The target is a bacterial winged helix-turn-helix domain-containing protein.

Target sequence: MIPMVGEAAGKVWHTLKENGEMSPAQLKKKTGSDDKTLWMALGWLAREDKVNFNQIKNTLKISLKARPSA

Starting antibody Fv, with the heavy and light chains each numbered sequentially: VH: QVQLKESGPGLVAPSQSLSITCTVSGFSLTSYEVHWVRQPPGKGLEWLGVIMARGSTLYNSALMSRVSISKDNSKSQVFLKMKSLQTDDTAMYYCAREEYIPSSYDDSIDYWGQGTSVTVSS VL: QAVVTQESALTTSPGETVTLTCRSSTGAVKDSYGANWVQEKPDHLFTGLIGGTSNRMPGVPARFSGSLIGDKAALTITGAQTEDEAIYFCALEYEMRLVFGGGTKLTVL

The two are predicted to dock like this:
Amino acid sequence: MIPMVGEAAGKVWHTLKENGEMSPAQLKKKTGSDDKTLWMALGWLAREDKVNFNQIKNTLKISLKARPSA
Amino acid sequence: QVQLKESGPGLVAPSQSLSITCTVSGFSLTSYEVHWVRQPPGKGLEWLGVIMARGSTLYNSALMSRVSISKDNSKSQVFLKMKSLQTDDTAMYYCAREEYIPSSYDDSIDYWGQGTSVTVSS
Amino acid sequence: QAVVTQESALTTSPGETVTLTCRSSTGAVKDSYGANWVQEKPDHLFTGLIGGTSNRMPGVPARFSGSLIGDKAALTITGAQTEDEAIYFCALEYEMRLVFGGGTKLTVL
């Protein structure tokens, strides 16, 4: 189901681009994804260095990764 | 100096497959994304897909059953393969680089190859 | 699939300011659509001008600027020159995929 993961990744990326930093629960609600699809999409984006994961104790937030200065 | 150059077969018979190679120089495929775009005669541009720095691909939804993009980082080559060609696949085919915009989530398509003409004979 | 619409043709004169527009079938163009502007000159010479709505690429003359105007993305050429005669394409990003407009032929007389 690799094409399905890329489509889900596009939705997650777009949602983060429009809304900023979000929790996995917020992302699941906004995208309509189930848990497995959401985490595979986040993994796809993470492999391409497109997202940050910010874990503070029991709170996890996900944001788009701004490209560094050259 | 950034350069991209497409090389393809020129003429393809209907129902056959197309293979085009984009050879790049002046940048690393491990750091940049490459897009494939085509332009049918007298028409506008149609995006075919992208291959990202780490090898992930996304395709035009209308074409994704027929289009495949791959690369060989060590040879500085990106490959477009397309199957089941018909006459309306006749076009100029281009590869183009996506450059990141510093301190941004956005990218820009900055450098384009010269294109290669593909004619699907009827 | 989303449709991106541009003027078919525009005519301007050297020294004039001209604005090309880029409309999305999905509604108002937002900054998140990351509008790109690309110039095509003879023979199939494509050059990127603008990305991310307003970010001018290195080496692109300062007379080219990108913005959002109303519901559309816009490319403005302030003080058009005869060498700006070209076809201009915009591309909008939908969930990491691009859609190009039909292109605007700009004539500078």
């Amino acid at each position: 189901m690799i094409p399905m993961v890329g489509e889900a990744a596009g939705k997650v990326w777009h949602t983060l681009k429009e809304n900023g930093e979000m929790s996995p629960a917020q992302l699941k609600k906004k995208t309509g994804s189930d848990d497995k699809t959401l985490w595979m999409a986040l993994g796809w984006l993470a492999r391409e260095d497109k997202v940050n994961f910010n874990q503070i104790k029991n709170t996890l937030k996900i944001s788009l990764k701004a490209r560094p200065s050259a | 100096q950034v350069q991209l150059k497409e090389s393809g077969p020129g003429l393809v018979a209907p129902s056959q497959s197309l293979s085009i190679t984009c050879t790049v120089s002046g940048f690393s495929l491990t750091s940049y994304e490459v897009h494939w775009v085509r332009q049918p005669p007298g028409k506008g541009l149609e995006w075919l897909g992208v291959i990202m720095a780490r090898g992930s691909t996304l395709y035009n939804s209308a074409l994704m059953s027929r289009v495949s993009i791959s690369k060989d980082n060590s040879k500085s080559q990106v490959f477009l393969k397309m199957k089941s060609l018909q006459t309306d696949d006749t076009a100029m085919y281009y590869c183009a680089r996506e450059e990141y915009i510093p301190s941004s989530y956005d990218d820009s398509i900055d450098y384009w190859g010269q294109g290669t003409s593909v004619t699907v004979s009827s | 699939q989303a449709v991106v619409t541009q003027e078919s043709a525009l005519t301007t004169s050297p020294g004039e300011t001209v604005t090309l527009t880029c409309r999305s079938s999905t509604g108002a163009v937002k900054d998140s659509y990351g509008a790109n502007w690309v110039q095509e000159k003879p023979d199939h010479l494509f050059t990127g001008l603008i990305g991310g709505t307003s970010n001018r690429m290195p080496g692109v003359p300062a007379r080219f600027s990108g913005s959002l105007i109303g519901d559309k993305a816009a490319l403005t050429i302030t003080g058009a020159q005869t060498e700006d005669e070209a076809i201009y394409f915009c591309a909008l990003e939908y969930e990491m995929r691009l859609v190009f407009g039909g292109g605007t032929k700009l004539t500078v007389l």

Every structure and effect described here is a computer prediction, and none has been measured in a laboratory.

The first variant makes two edits to the starting design, which serves as the parent: heavy Arg54Gln and heavy Tyr105Trp. Arg54, in CDR-H2, rests against the target's helical Arg47 and Glu48 and forms backbone hydrogen bonds with them. Tyr105, in CDR-H3, lies along the target's Leu64, Lys65 and Ala66. The result is a predicted loss. Gln54 keeps the arginine's contacts, and Trp105 keeps the tyrosine's while adding a hydrogen bond to the Leu64 backbone. Farther off, light Tyr33 reaches the target's His14, and light Ser32 stops packing against the target's Glu18. The larger ring may shift the binder's seating, but the cost cannot be assigned to either edit.

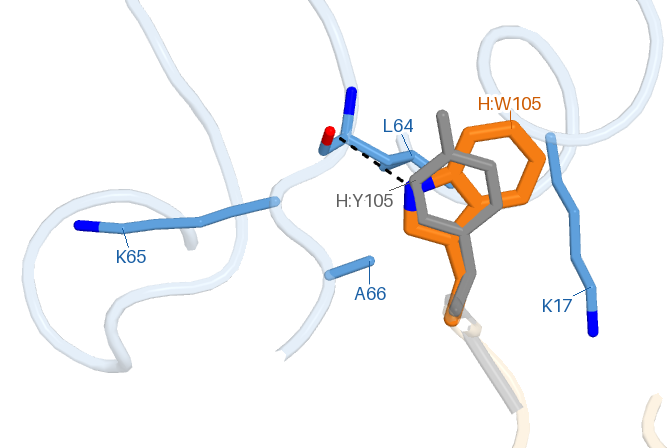
Heavy Tyr105Trp beside target Lys17, Leu64, Lys65 and Ala66, with the old side chain in gray, the new one in orange and the target's residues in blue. Only one of the repeated predictions is pictured each time, with dashes for its possible hydrogen bonds; a bond that most other predictions lack is treated as absent in the text.

The next variant combines heavy Ile101Tyr, heavy Asp106Trp and light Met96Tyr. Ile101 only grazes the target's Arg67, while Asp106 forms a salt bridge with its Lys17. Met96, in CDR-L3, nestles among target Gly10, Trp13, Trp44, Leu45 and Lys50. A large predicted loss follows, and the binder can no longer be placed with confidence. Removing the carboxylate forfeits a charge pair, and a rigid ring may not fit where flexible methionine does. Either could matter, though the edits are not tested separately.

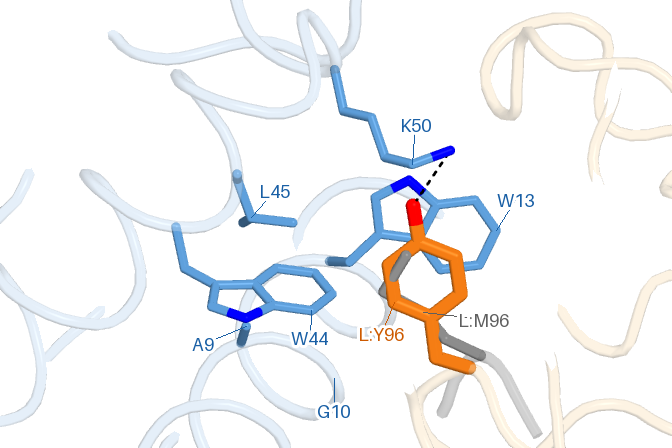
Light Met96Tyr among target Ala9, Gly10, Trp13, Trp44, Leu45 and Lys50.

Heavy Leu58Ile alters a CDR-H2 side chain that touches both Gly6 and Trp44 of the target. This edit brings a predicted loss. Ile58 still meets Trp44 but leaves Gly6, and light Met96 loses touch with the target's Lys50. Glycine has no side chain to offer, so a partner must reach all the way to the helix backbone. Isoleucine has leucine's atoms but branches nearer its own main chain, which probably gives it the wrong shape to span the two residues.

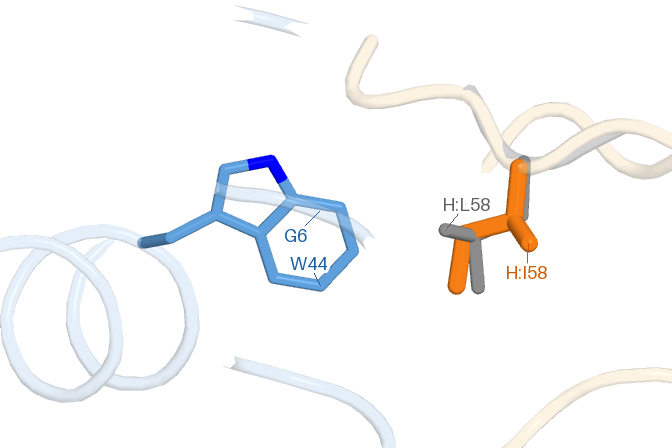
Heavy Leu58Ile next to target Gly6 and Trp44.

Heavy Leu58Val puts a smaller hydrophobic residue at the same spot between target Gly6 and Trp44. It too registers as a predicted loss. Valine holds on to Trp44 alone, and light Met96 again parts from the target's Lys50. A new contact between heavy Pro102 and target Ser69 does not make up the difference. The agreement between these two β-branched residues suggests that the site needs leucine's reach as well as its nonpolar character.

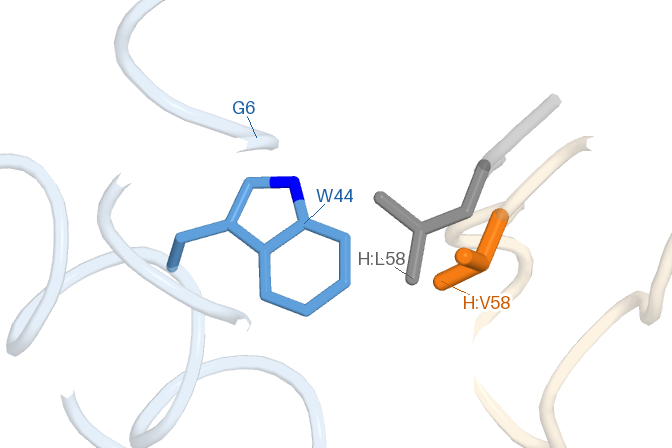
Heavy Leu58Val with target Gly6 and Trp44.

Heavy Arg54Tyr is then paired with heavy Pro102Arg. The parent's Arg54 packs and makes backbone hydrogen bonds at target Arg47 and Glu48, whereas Pro102 merely skims the target loop at Arg67, Pro68 and Ser69. The predicted loss is large. Yet Tyr54 reproduces the old contacts, and Arg102 stays at the margin of Arg67 and Pro68. The contacts do not explain the result or show which edit is responsible.

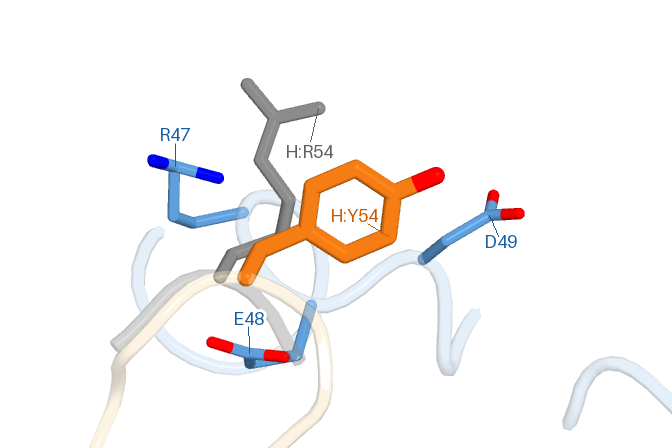
Heavy Arg54Tyr near target Arg47, Glu48 and Asp49.

Light Ser32Gln changes a CDR-L1 residue that sits against the target's helical Lys17 and Glu18, with a backbone hydrogen bond to the lysine and a hydrogen bond to the glutamate. The variant shows a predicted loss. Gln32 retains the packing and the backbone bond but gives up the bond to Glu18. The neighboring salt bridges also vanish, from light Lys30 to Glu18 and from light Glu93 to Lys17. A short hydroxyl side chain seems to let these charges approach one another, and the longer amide probably gets in their way.

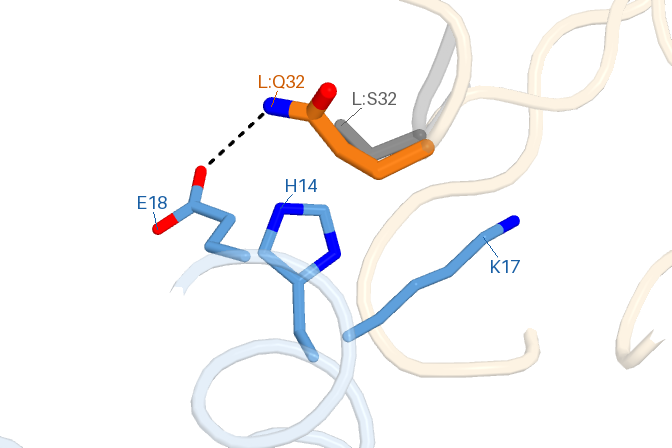
Light Ser32Gln alongside target His14, Lys17 and Glu18.

Light Ser32Arg replaces that same partner of target Lys17 and Glu18, this time together with light Arg97Tyr, whose original side chain only brushes target Gly6 and Glu7. The pair produces a large predicted loss, with no dependable arrangement of the complex. Arginine could in principle pair with Glu18, but it would also bring bulk and positive charge close to Lys17. Crowding would fit the glutamine result, although the edit at light 97 may contribute.

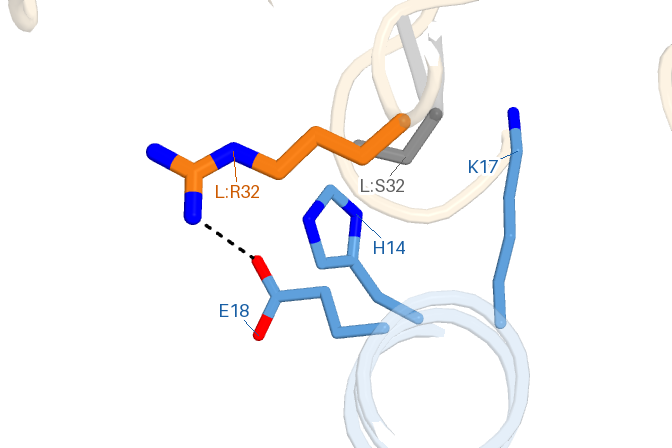
Light Ser32Arg facing target His14, Lys17 and Glu18.

Another variant carries heavy Leu58Thr, Tyr100Phe and Ser104Gly. Leu58 spans target Gly6 and Trp44, Tyr100 leans on target Arg67, and Ser104 bonds to Arg67 main chain to main chain. Together they give a large predicted loss, and the binder's position becomes uncertain. Threonine shares the branching that fares poorly at heavy 58 and adds polarity. Glycine may also loosen CDR-H3 where its backbone meets the target, but no single cause can be picked out.

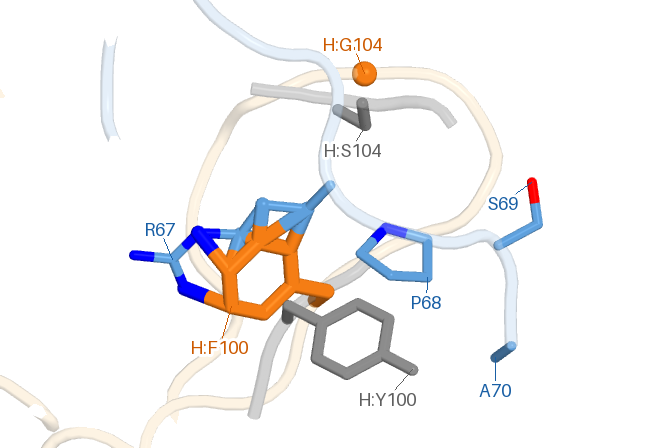
Heavy Tyr100Phe and Ser104Gly by target Arg67, Pro68, Ser69 and Ala70.

Heavy Leu58Asp comes with heavy Tyr105Phe, altering the contact with target Gly6 and Trp44 and the ring that covers target Leu64, Lys65 and Ala66. Here the prediction is a large loss, again without a trustworthy model of the complex. Phenylalanine removes only a hydroxyl, while aspartate would press a charge against a largely nonpolar surface. The aspartate is therefore the likelier cause on chemical grounds, though it is not isolated.

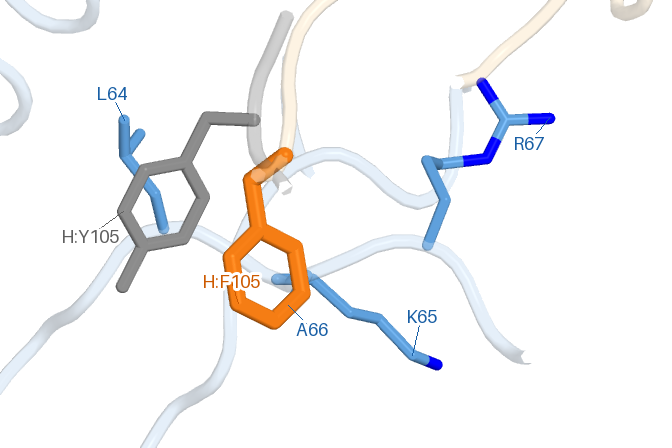
Heavy Tyr105Phe, laid onto the parent's pose, with target Leu64, Lys65, Ala66 and Arg67.

Heavy Ser56Thr, Leu58Lys and Tyr100Trp are tried together. Ser56 tucks against target Trp44 and Glu48 and hydrogen-bonds to the glutamate, Leu58 lies on target Gly6 and Trp44, and Tyr100 touches target Arg67. The combination leads to a large predicted loss and leaves the binding mode unresolved. Lysine has length but brings a charge to leucine's nonpolar site, and the other edits add bulk where there may be little room. Their shares of the loss are unknown.

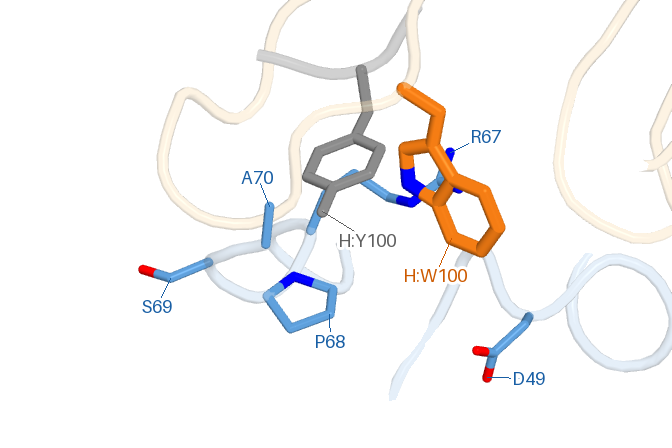
Heavy Tyr100Trp, superimposed on the parent's pose, near target Asp49, Arg67, Pro68, Ser69 and Ala70.

Heavy Pro102Lys, on its own, replaces the CDR-H3 proline that lightly touches target Arg67, Pro68 and Ser69. It yields a predicted gain and becomes the new parent. Lys102 itself makes only glancing contact with Arg67 and Ser69, but heavy Tyr100 now hydrogen-bonds to Arg67. The benefit may be indirect, with the loop settling differently once the proline ring is gone. Removing proline is no guarantee, however, since arginine at this position was part of a large predicted loss.

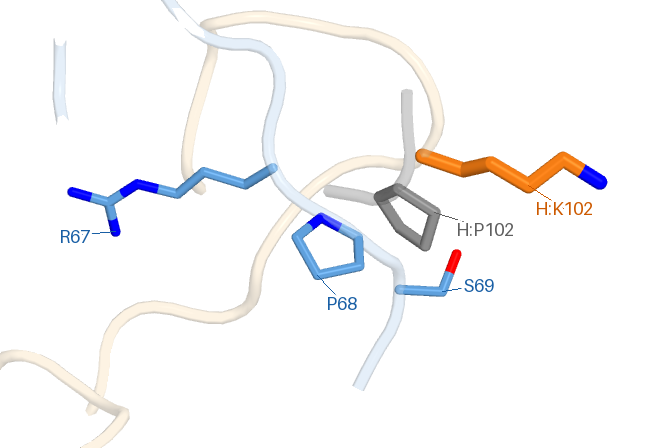
Heavy Pro102Lys beside target Arg67, Pro68 and Ser69.

Light Lys30Arg exchanges one basic residue for another at the salt bridge with target Glu18. The prediction is essentially unchanged, and the parent is kept. Arg30 makes the same bridge, so the charge appears to matter more than the group that carries it. The hydrogen bond from heavy Tyr100 to target Arg67 disappears at no evident cost, which cautions against crediting that bond alone for the preceding gain.

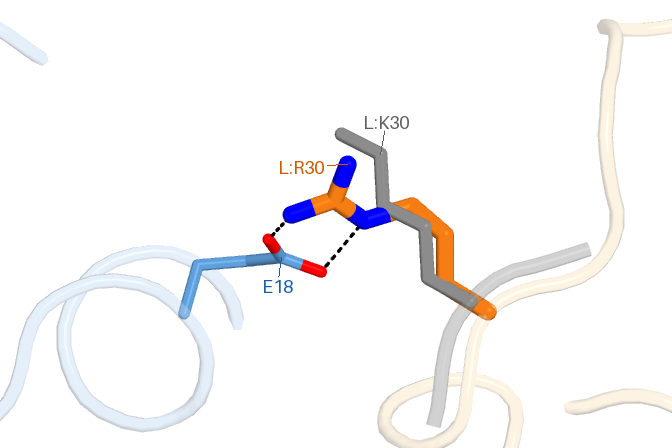
Light Lys30Arg opposite target Glu18.

Heavy Tyr100Leu, Ser103Gly and Asp107Tyr all lie around the target's Arg67. In the parent, Tyr100 packs on it and hydrogen-bonds to it, Ser103 now only grazes it and Ala66, and Asp107 forms a salt bridge with it. The outcome is a predicted gain, and all three edits are carried forward. Leu100 keeps the packing and makes a backbone hydrogen bond to Arg67, while Gly103 pairs with the arginine's main chain. Tyr107 has no consistent contact, but heavy Glu99 takes over the salt bridge. The loop seems to have found a better fit as a whole, with a different carboxylate answering the same positive charge.

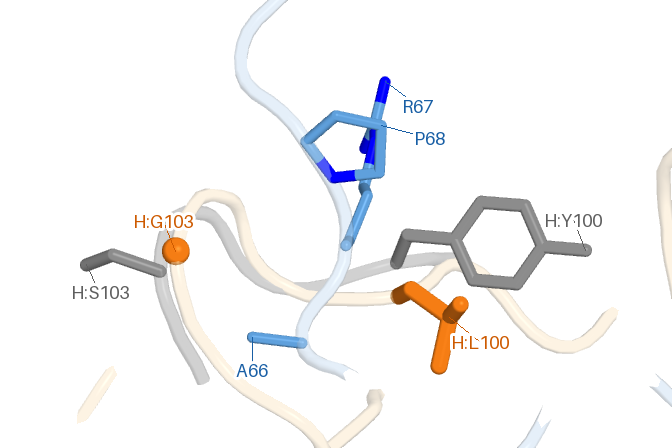
Heavy Ser103Gly and Tyr100Leu with target Ala66, Arg67 and Pro68.

The following variant introduces heavy Gly55Leu, Ser56Asp and Ser104Ala. Gly55 makes a backbone hydrogen bond to target Glu48, Ser56 packs on target Trp44 and Glu48 and bonds to the latter, and Ser104 pairs with the backbone of target Arg67. A large loss is predicted. Ala104 preserves its backbone pairing, but Leu55 loses the bond to Glu48. Asp56 gains a salt bridge to target Arg47, at the price of putting a negative charge close to Glu48. Repulsion and a disturbed glycine turn in CDR-H2 are both plausible causes, and the new salt bridge does not rescue the variant.

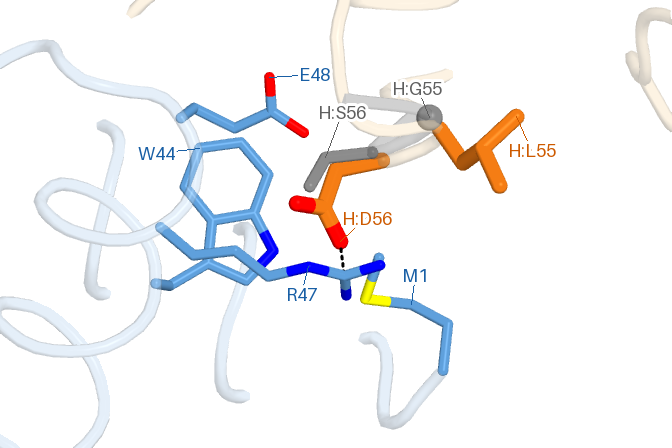
Heavy Ser56Asp and Gly55Leu near target Met1, Trp44, Arg47 and Glu48.

Heavy Ala53Val is combined with heavy Leu100Asn. Ala53 makes a backbone hydrogen bond to target Glu48, and Leu100 has both packing and a backbone hydrogen bond with target Arg67. This variant achieves a predicted gain and takes over as parent. Val53 keeps the bond to Glu48, while Asn100 packs on Arg67 and hydrogen-bonds to it. Around that arginine, heavy Glu98 replaces heavy Glu99 in the salt bridge, heavy Tyr105 adds a backbone hydrogen bond, and heavy Tyr107 moves into contact. A small polar amide may help CDR-H3 close around the arginine, although the valine could share the credit.

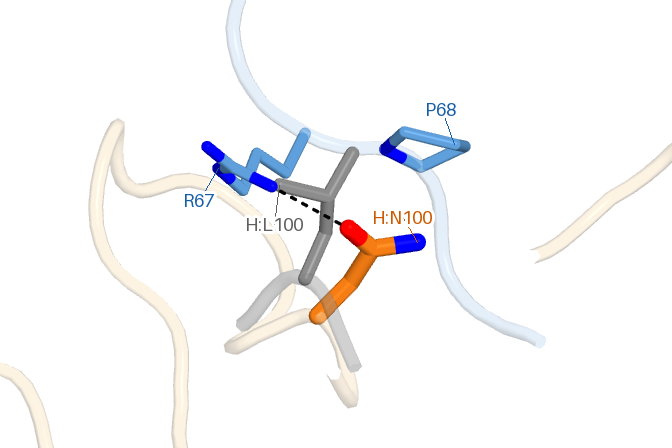
Heavy Leu100Asn next to target Arg67 and Pro68.

Heavy Tyr32Phe, Lys102Leu and Tyr105Trp are made in this new parent. Tyr32 just reaches target Ala70, and Lys102 now rests on target Ser69. Tyr105 spreads across target Trp13, Lys17, Leu64, Lys65 and Ala66 and has a backbone hydrogen bond to Arg67. The edits amount to a predicted loss. Phe32 has no lasting contact, Leu102 shifts to Arg67, and Trp105 lets go of Lys65 and the Arg67 bond. Arg67 also loses its hydrogen bond from heavy Asn100 and its packing with heavy Tyr107, while light Tyr33 leaves target His14. Tryptophan at heavy 105 has now appeared in two losing variants and may be too bulky, but neither tests it alone.

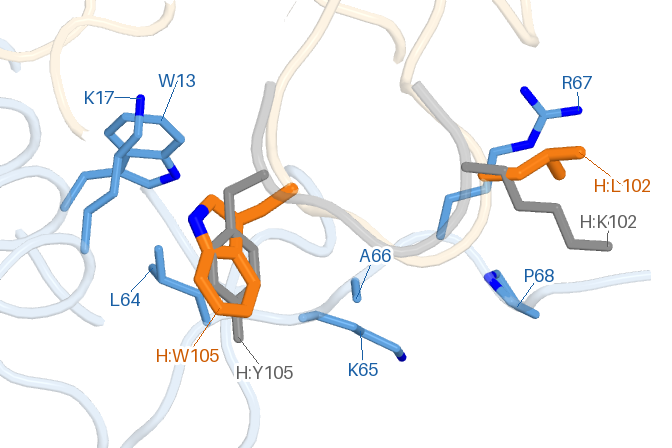
Heavy Tyr105Trp and Lys102Leu among target Trp13, Lys17, Leu64, Lys65, Ala66, Arg67 and Pro68.

Heavy Gly103Tyr adds a large ring where the parent's glycine pairs with the main chain of target Arg67. No appreciable change is predicted, and the parent stands. Tyr103 gives up that pairing and only brushes target Ala66 and Arg67, while light Tyr33 loses contact with target His14. The position apparently has room for a side chain, and its backbone bond seems dispensable.

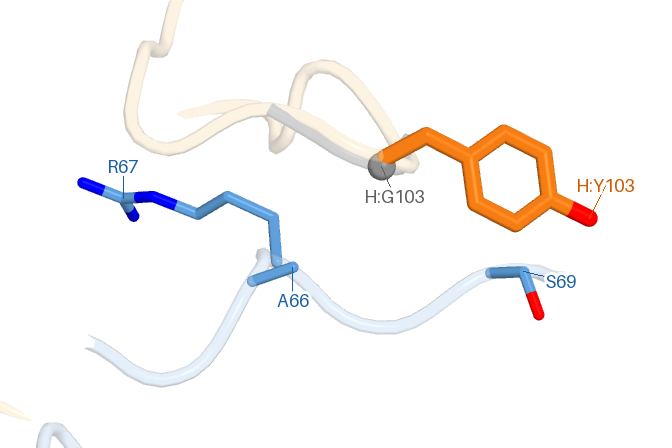
Heavy Gly103Tyr by target Ala66, Arg67 and Ser69.

The best design overall is this parent, which differs from the start by heavy Ala53Val, Tyr100Asn, Pro102Lys, Ser103Gly and Asp107Tyr. It shows a large predicted gain over the starting design, and its interface is modelled with confidence.

Final sequence: VH: QVQLKESGPGLVAPSQSLSITCTVSGFSLTSYEVHWVRQPPGKGLEWLGVIMVRGSTLYNSALMSRVSISKDNSKSQVFLKMKSLQTDDTAMYYCAREENIKGSYDYSIDYWGQGTSVTVSS VL: QAVVTQESALTTSPGETVTLTCRSSTGAVKDSYGANWVQEKPDHLFTGLIGGTSNRMPGVPARFSGSLIGDKAALTITGAQTEDEAIYFCALEYEMRLVFGGGTKLTVL

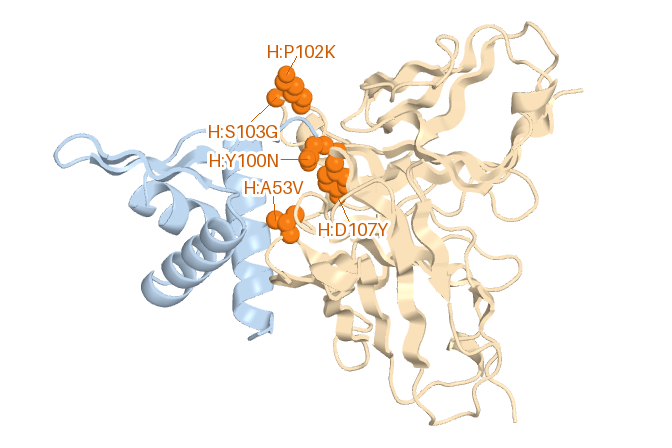
The whole final complex, with the target in pale blue, the binder in pale orange and the side chains that differ from the start as orange spheres.

The predictions favor a binder whose CDR-H3 wraps the target's Arg67, since every gain involves an edit in that loop. In the best arrangement, heavy Glu98 supplies a carboxylate, Asn100 a small polar partner and Tyr107 a packing surface, with backbone hydrogen bonds running from heavy 103 to 106. Heavy Tyr105 covers target Leu64 to Ala66 and reaches Trp13 and Lys17. Lysine is preferred to proline at heavy 102, while heavy 103 is tolerant.

Around target Trp44, the favored residues are leucine at heavy 58, long enough to reach Gly6, and the flexible methionines retained at heavy 52 and light 96. Target Glu48 is held by the CDR-H2 backbone, with small, uncharged residues at heavy 55 and 56. The target's lysines keep acidic partners, heavy Glu33 for Lys50 and heavy Asp106 and light Glu93 for Lys17. Its Glu18 accepts lysine or arginine at light 30, with a compact serine at light 32.

The clearest things to avoid are β-branched residues at heavy 58 and a longer side chain at light 32. On the weaker evidence of combined edits, the predictions also disfavor a charge at heavy 58, bulk at heavy 55, an acid beside target Glu48, replacing heavy Arg54 or Asp106, and larger rings at heavy 105 or light 96.